How does a small helical protein grip a surface where oily side chains lie among loops with exposed backbone? Covering the hydrophobic groups is favorable, but any polar group that loses its water needs a new hydrogen-bond partner. This is the problem posed by our target, a pyridoxamine 5'-phosphate oxidase-related FMN-binding protein from Bacillota.

The target sequence is: MGKLTAEMKEFIEDVKLCVAATADSNGMPNASFKGTIQVLDDENLVFADIFSAKTRKNLQENNKICIVVADHKKMVGYQFKGEAELLDQGELYDKVCSAVEGLNLNLPKPTYVVKIKVTEIYPAPAAS

The 85-residue starting binder is: GVSMASIYEVQKKLPKKAFQLLAVLMPDNADELYAEAARILGEPGFTAENFLRQVKNAKSDEEAMRIMQEALRKLAEARERARRQ

Modelled complex:
């Protein structure tokens, strides 16, 4: 159902960049690049938000999220749709902060992290 | 302010790996973020527009990464100073 295949996980970790699409309670969309997208496990993605506030506001009002990961040179990609949980403390927050440190981007501590339970996966662009 | 077209143009010129850092440094509130940091640090020239211009004009990937790491340091320092006040 929303399980990440080995191929999908490898692709996400290879690309490392995504677009995160969110919406407020009125349905006004927001899309922004996120540079810390990572695989947490077979059913979950994670990213950290270092300096942004808009994604947090939307997800507090509406926990639905779509993550697009794409390699435009190869014309391959996926939409990962799911439900977000926001964390600014605790064991999972600490684990994600450690994973962000492992990216070797020299980033300061995230203001919050986003755990995404993936429920639907679609090719983007569609494979025909 | 800084347009999305300007961000896309800079991203096209960078190695894929640097896109991650650029995404962090250009959040959806970048103009406000940099303006507040400039105020806290006393550096009126520290703006999102000037940051992108510097990255666009960098003569090597190494120089672009240095510019991005310096912007990251300033944003982090401003955040830390704001927390102490």

Every structure and outcome here comes from prediction, and no affinity has been measured. Each variant is made from, and compared with, the working design, meaning the best one so far.

What would you expect from isoleucine in place of the binder's Val24, together with valine in place of Ala76? Expect stronger binding, probably. Position 24, in helix 2, lies against the target's Ile50, Phe51 and Leu107 before and after, while position 76, in helix 5, stays on target Pro108. Slightly larger side chains may fill these hydrophobic spaces more snugly, though neither change can take the credit alone. Both enter the working design.

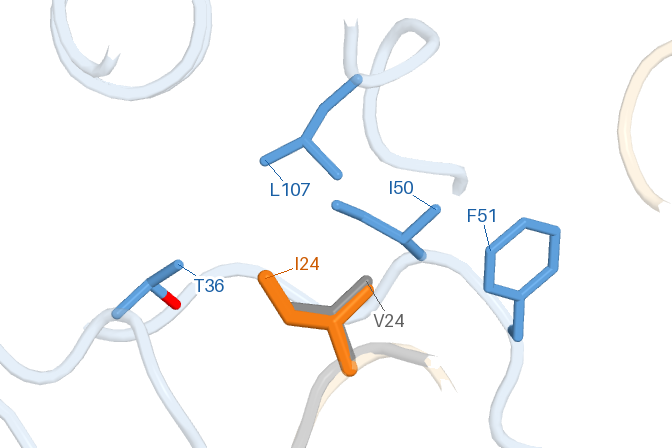
Isoleucine (orange) in place of Val24 (gray), with target Thr36, Ile50, Phe51 and Leu107 in blue. Here and below, any dashes link polar atoms that lie close in one sampled model; a bond that most other predictions lack is treated as absent in the text.

Is tyrosine in place of Lys17, with phenylalanine in place of Leu72, an upgrade? No, it is predicted to be a severe downgrade. Lys17 in helix 2 only grazes the target's Leu103 and Leu105, whereas Leu72 in helix 5 nestles among its Phe51, Asn106 and Leu107. The variant cannot be placed reliably on the target, so crowding by the new rings is only a guess.

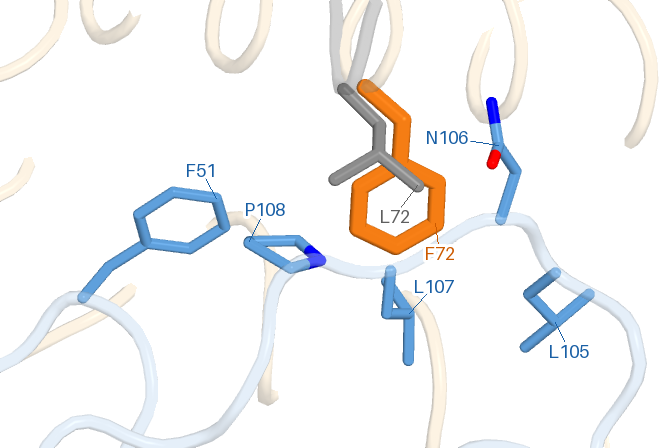
Phenylalanine in place of Leu72, with target Phe51 and Leu105 through Pro108.

Better, worse or a tie: which fits leucine in place of Gln11, with valine in place of Ile24? A predicted tie. Gln11 in helix 1 has no steady partner, while leucine reaches target Leu17 and Phe33. Valine keeps the neighbors of Ile24 with one carbon less. A gain may offset a loss, or both changes may matter little. The working design stays as it is.

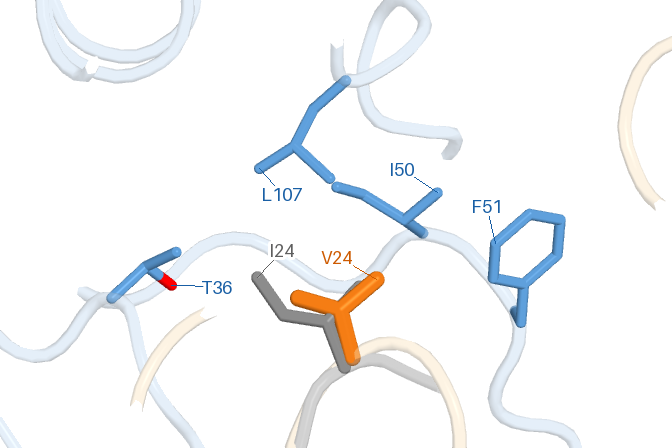
Valine in place of Ile24, beside target Thr36, Ile50, Phe51 and Leu107.

Does tyrosine in place of Asn29 leave binding intact? No, it impairs modelled binding. From a binder loop, Asn29 hydrogen-bonds to the backbone of target Phe51 and Ala53. Tyrosine gives up those bonds to lean on target Lys54, and the neighboring binder Asp28 loses its bonds to target Ser52 and Lys54. A compact amide seems to suit this backbone better than a large ring does.

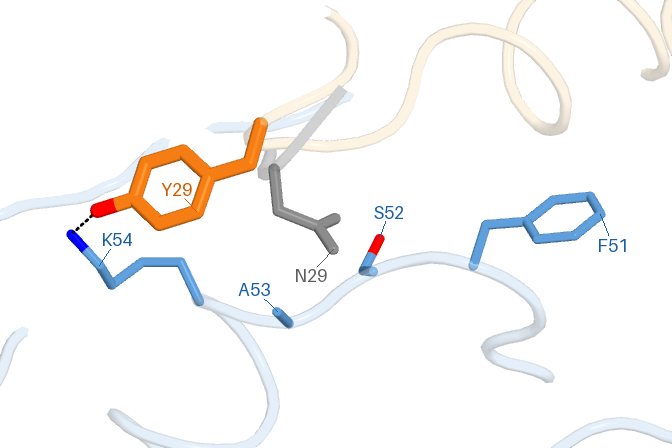
Tyrosine in place of Asn29, along target Phe51 through Lys54.

In your opinion, does isoleucine in place of Gln11 push affinity up or down? Up, by prediction. Where glutamine makes no lasting contact, isoleucine covers target Leu17 and Phe33. Along the same helix, binder Met4 gains contact with target Ala31, and binder Tyr8 with target Phe33. Burying this hydrophobic patch plausibly helps seat helix 1. Leucine reaches it too, but its tie includes a second change, so the two cannot be cleanly compared. Ile11 is carried forward.

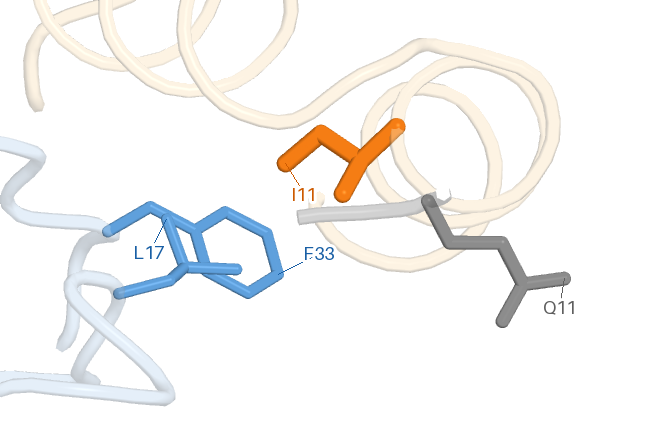
Isoleucine in place of Gln11, near target Leu17 and Phe33, with the old binder laid onto the new pose.

Would the binder bind better or worse with leucine in place of Tyr8 and serine in place of Ala23? Worse, the prediction suggests. Tyr8 rests on target Phe33 and hydrogen-bonds to target His72, and leucine keeps only the former contact. In helix 2, serine trades alanine's contact with that same phenylalanine for a bond to the backbone of target Gly35. Either loss could be responsible, and the new hydrogen bond does not rescue the pair.

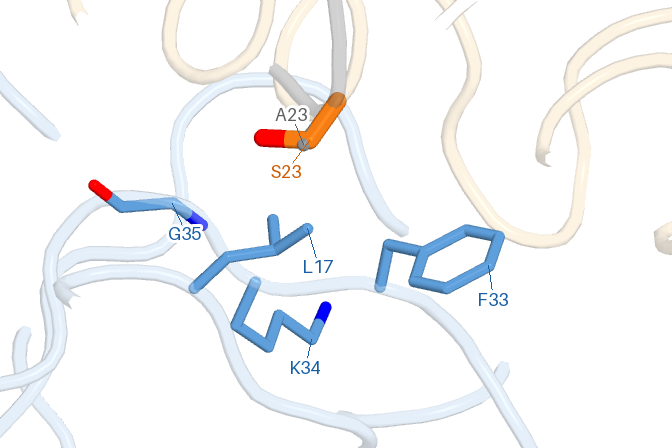
Serine in place of Ala23, among target Leu17, Phe33, Lys34 and Gly35.

What would you expect from leucine in place of Phe19, with isoleucine in place of Val76? Expect weaker binding, likely. Phe19 in helix 2 lies on target Leu17, which leucine scarcely reaches, while position 76 remains on target Pro108. Binder Tyr8 also loses contact with target Phe33, and binder Ile11 with target Leu17. Helix 1 may be less well seated, but we cannot assign that to either change.

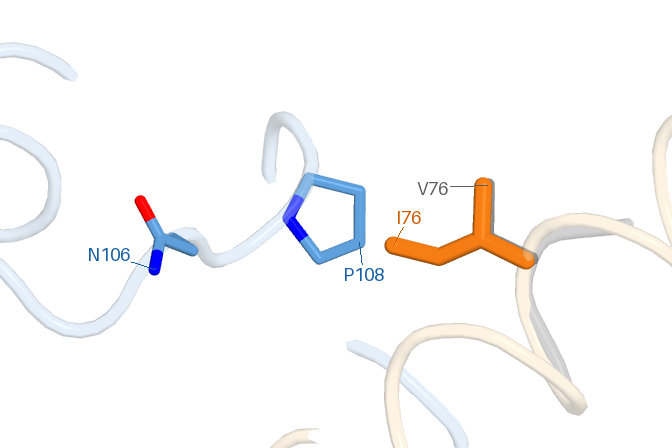
Isoleucine in place of Val76, near target Asn106 and Pro108.

Is glutamate in place of Tyr8, with histidine in place of Pro27, an upgrade over the working design? No, it is a large computed downgrade. Glutamate keeps neither of tyrosine's partners, target Phe33 and His72, and binder Met4 and Ile11 lose contacts too. In the loop, histidine retains proline's contact with target Phe51 but loses target Ser52. A charge beside a hydrophobic patch and a loop deprived of its rigid proline are both plausible costs.

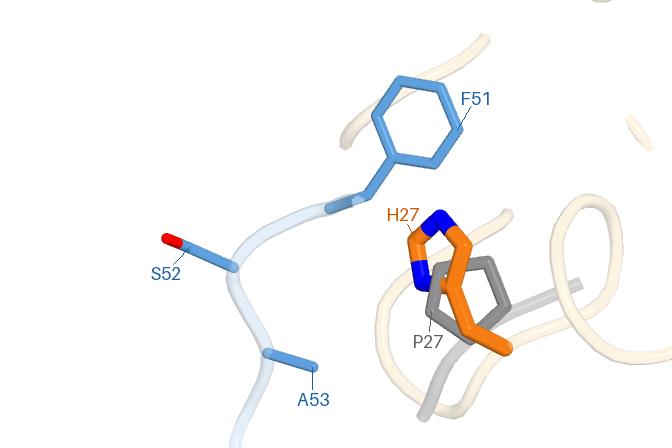
Histidine in place of Pro27, with target Phe51, Ser52 and Ala53.

How would you tag histidine in place of Ala23, with glutamate in place of Arg79: better, worse or tie? Far worse, as modelled. Histidine adds target Leu17 to alanine's contact with target Phe33, yet binder Met4 loses much of its packing, as though the larger residue wedges the surfaces apart. In helix 5, glutamate still touches target Phe51 but cannot donate arginine's hydrogen bond to the backbone of target Ile50. Either change, or both, could be at fault.

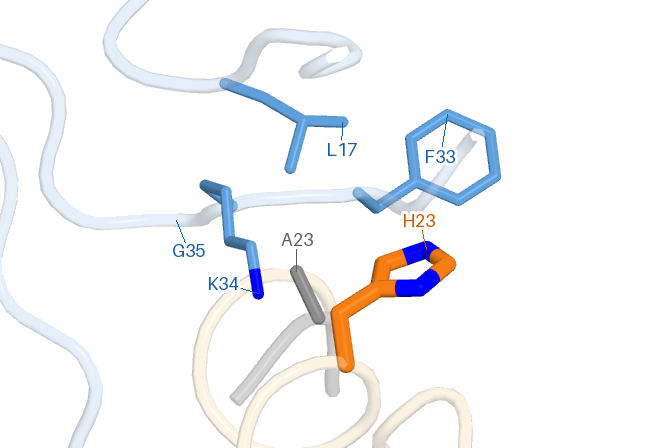
Histidine in place of Ala23, among target Leu17, Phe33, Lys34 and Gly35.

Does alanine in place of Met4 leave binding intact? No, predicted binding weakens. Methionine stretches from helix 1 across the target's strand residues Val19, Ala31, Ser32 and Phe33, whereas alanine merely brushes the last of these. This surface appears to need the reach of a long, flexible, nonpolar side chain.

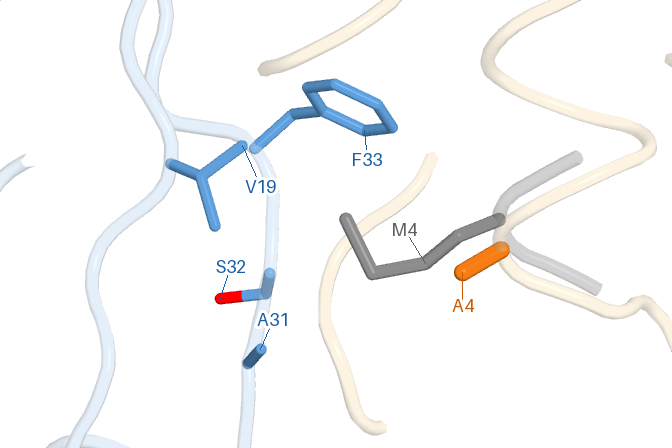
Alanine in place of Met4, with target Val19, Ala31, Ser32 and Phe33.

Which way does affinity move with valine in place of Ile24 and serine in place of Leu75? Neither way, it seems from the prediction. Valine again meets target Ile50, Phe51 and Leu107. In helix 5, serine touches target Phe51 as leucine does, although binder Arg79 loses contact with that ring. Both positions seem to tolerate some trimming, which cautions against crediting Ile24 alone for the first variant's gain. Neither change is kept.

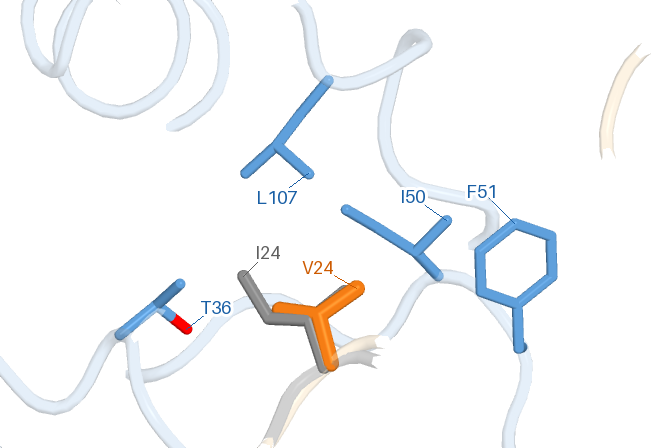
Valine in place of Ile24, with target Thr36, Ile50, Phe51 and Leu107.

Would the binder bind better or worse with alanine in place of Leu72? Worse, by computation. Leucine sits against target Phe51, Asn106 and Leu107, while alanine only skims target Leu105 and Leu107. Binder Gln69 also loses its hydrogen bonds to that loop, and fresh contacts from binder Leu21 do not make up the difference. Leucine's size and shape seem well matched to this space.

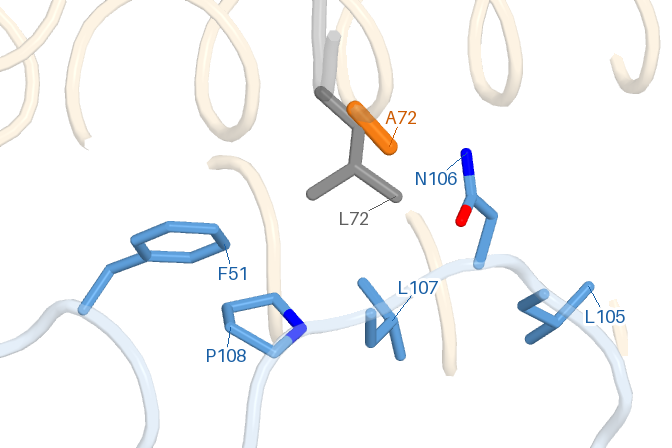
Alanine in place of Leu72, beside target Phe51 and Leu105 through Pro108.

What would you expect from methionine in place of Gln20? Expect roughly unchanged binding. Both side chains reach from helix 2 to target Lys16 and Gly35. Methionine forfeits the hydrogen bond to the glycine's backbone but picks up target Leu103, so hydrophobic contact may repay the polar loss. The working design keeps Gln20.

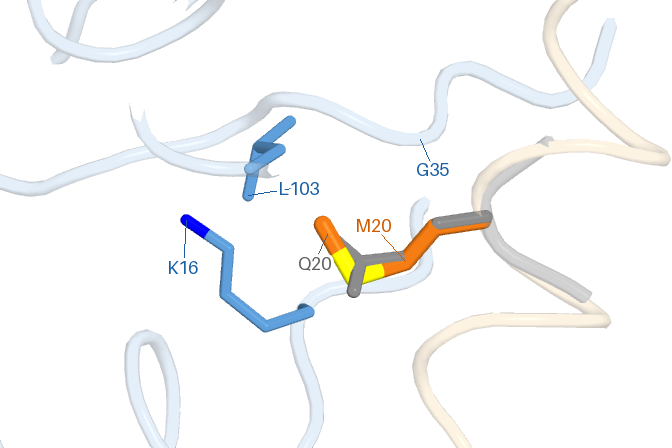
Methionine in place of Gln20, with target Lys16, Gly35 and Leu103.

Is tryptophan in place of Ile7 an upgrade? No, it is a predicted downgrade. Ile7 in helix 1 presses against target Phe33, but tryptophan, for all its surface, finds no stable contact. Binder Met4 also parts from target Val19, Ala31 and Ser32. The bulky ring probably fits poorly and disturbs how the helix lies.

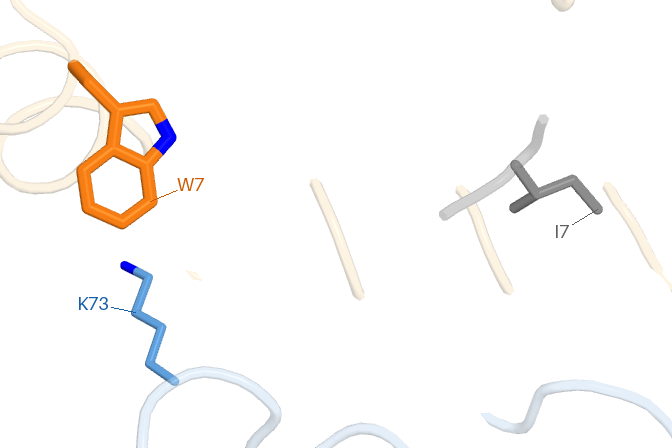
Tryptophan in place of Ile7, with target Lys73 and the old binder laid onto the new pose.

Would you call leucine in place of Pro27 better, worse or a tie? Far worse, in the prediction. Both residues touch target Phe51 and Ser52, so their own contacts do not explain the drop. Elsewhere, binder Asp28 loses its bond to the backbone of target Lys54, and binder Met4 and Tyr8 lose some packing. Proline restricts the backbone and may hold this loop in shape, which would also fit the poor showing of the variant with histidine here.

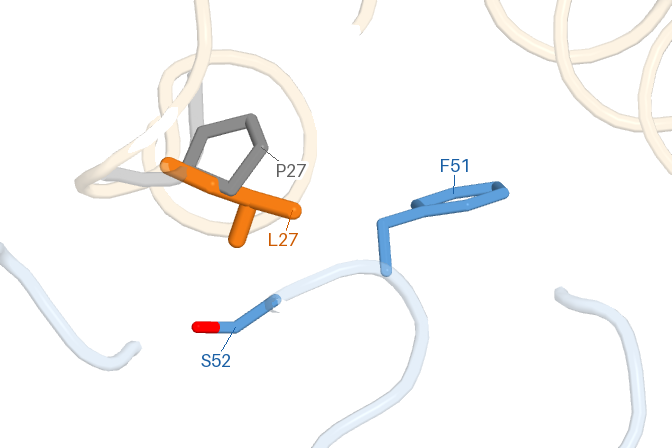
Leucine in place of Pro27, beside target Phe51 and Ser52.

Does arginine in place of the binder's Lys16 leave binding intact? Yes, computed binding is essentially untouched. From helix 2, both residues bond to the backbone of target Asp14 and touch the target's own Lys16. Lysine's salt bridge to that aspartate gives way to simple packing. Either long, positive side chain seems to serve, and lysine stays.

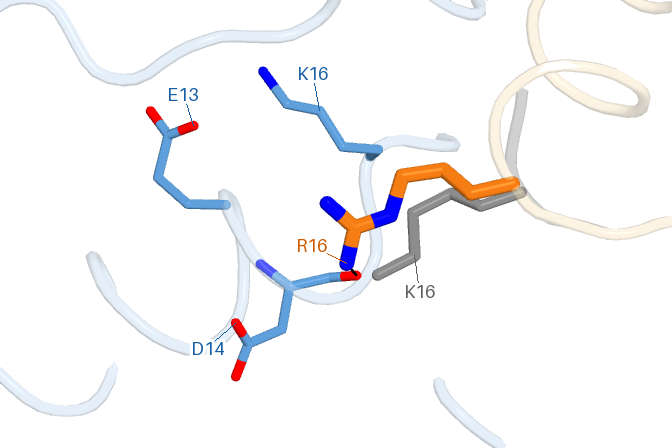
Arginine in place of binder Lys16, with target Glu13, Asp14 and Lys16.

Do you think alanine in place of Phe19 pushes affinity up or down? Up, as modelled. The ring lies on target Leu17, which alanine hardly touches, while binder Leu21 gains contact with target Leu105. The contacts do not readily explain the improvement. Removing bulk may let helix 2 settle differently. Leucine here belongs to a weaker variant, but it is larger than alanine and comes with a second change. Ala19 is kept.

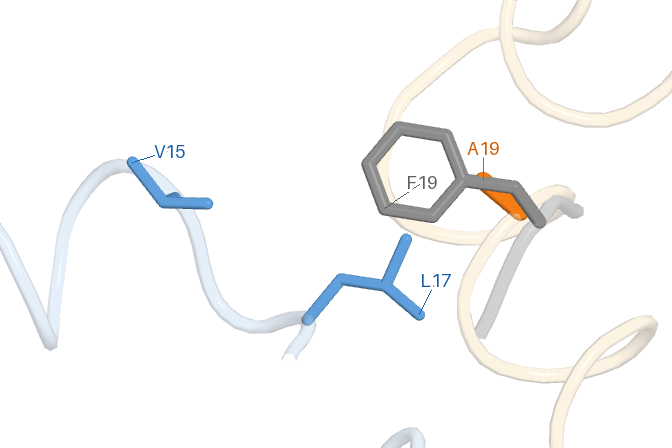
Alanine in place of Phe19, near target Val15 and Leu17.

The best design overall therefore carries Ile11, Ala19, Ile24 and Val76. It is predicted to bind far better than the starting binder, and its interface is modelled with confidence.

Its sequence is: GVSMASIYEVIKKLPKKAAQLLAILMPDNADELYAEAARILGEPGFTAENFLRQVKNAKSDEEAMRIMQEALRKLVEARERARRQ

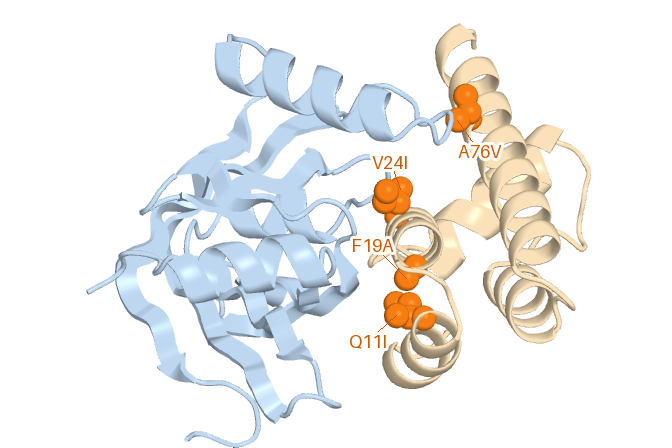
The whole final complex, with the target pale blue, the binder pale orange and the side chains that differ from the start as orange spheres.

So what does this target want from a binder? Around its Phe33 and Leu17, the predictions favor a fitted hydrophobic face: a long methionine at binder position 4, isoleucines at 7 and 11, and a tyrosine at 8 that also bonds to target His72. Alanine is favored at 19 and probably at 23, although the alternatives at 8 and 23 appear only alongside other changes.

Around target Phe51, Leu107 and Pro108, the predictions favor medium-sized aliphatic side chains, most clearly binder Leu72, with Ile24 and Val76 supported as a pair. Along the target's backbone from Ile50 to Thr55, they favor a binder loop with rigid Pro27 and the short hydrogen-bonding side chains of Asp28 and Asn29, joined by Arg79 from helix 5.

Binder positions 16, 20 and 75 appear more forgiving. The changes to avoid are trimming Met4 or Leu72 to alanine, replacing Pro27, and putting large rings at 7 or 29, and possibly at 23 or 72.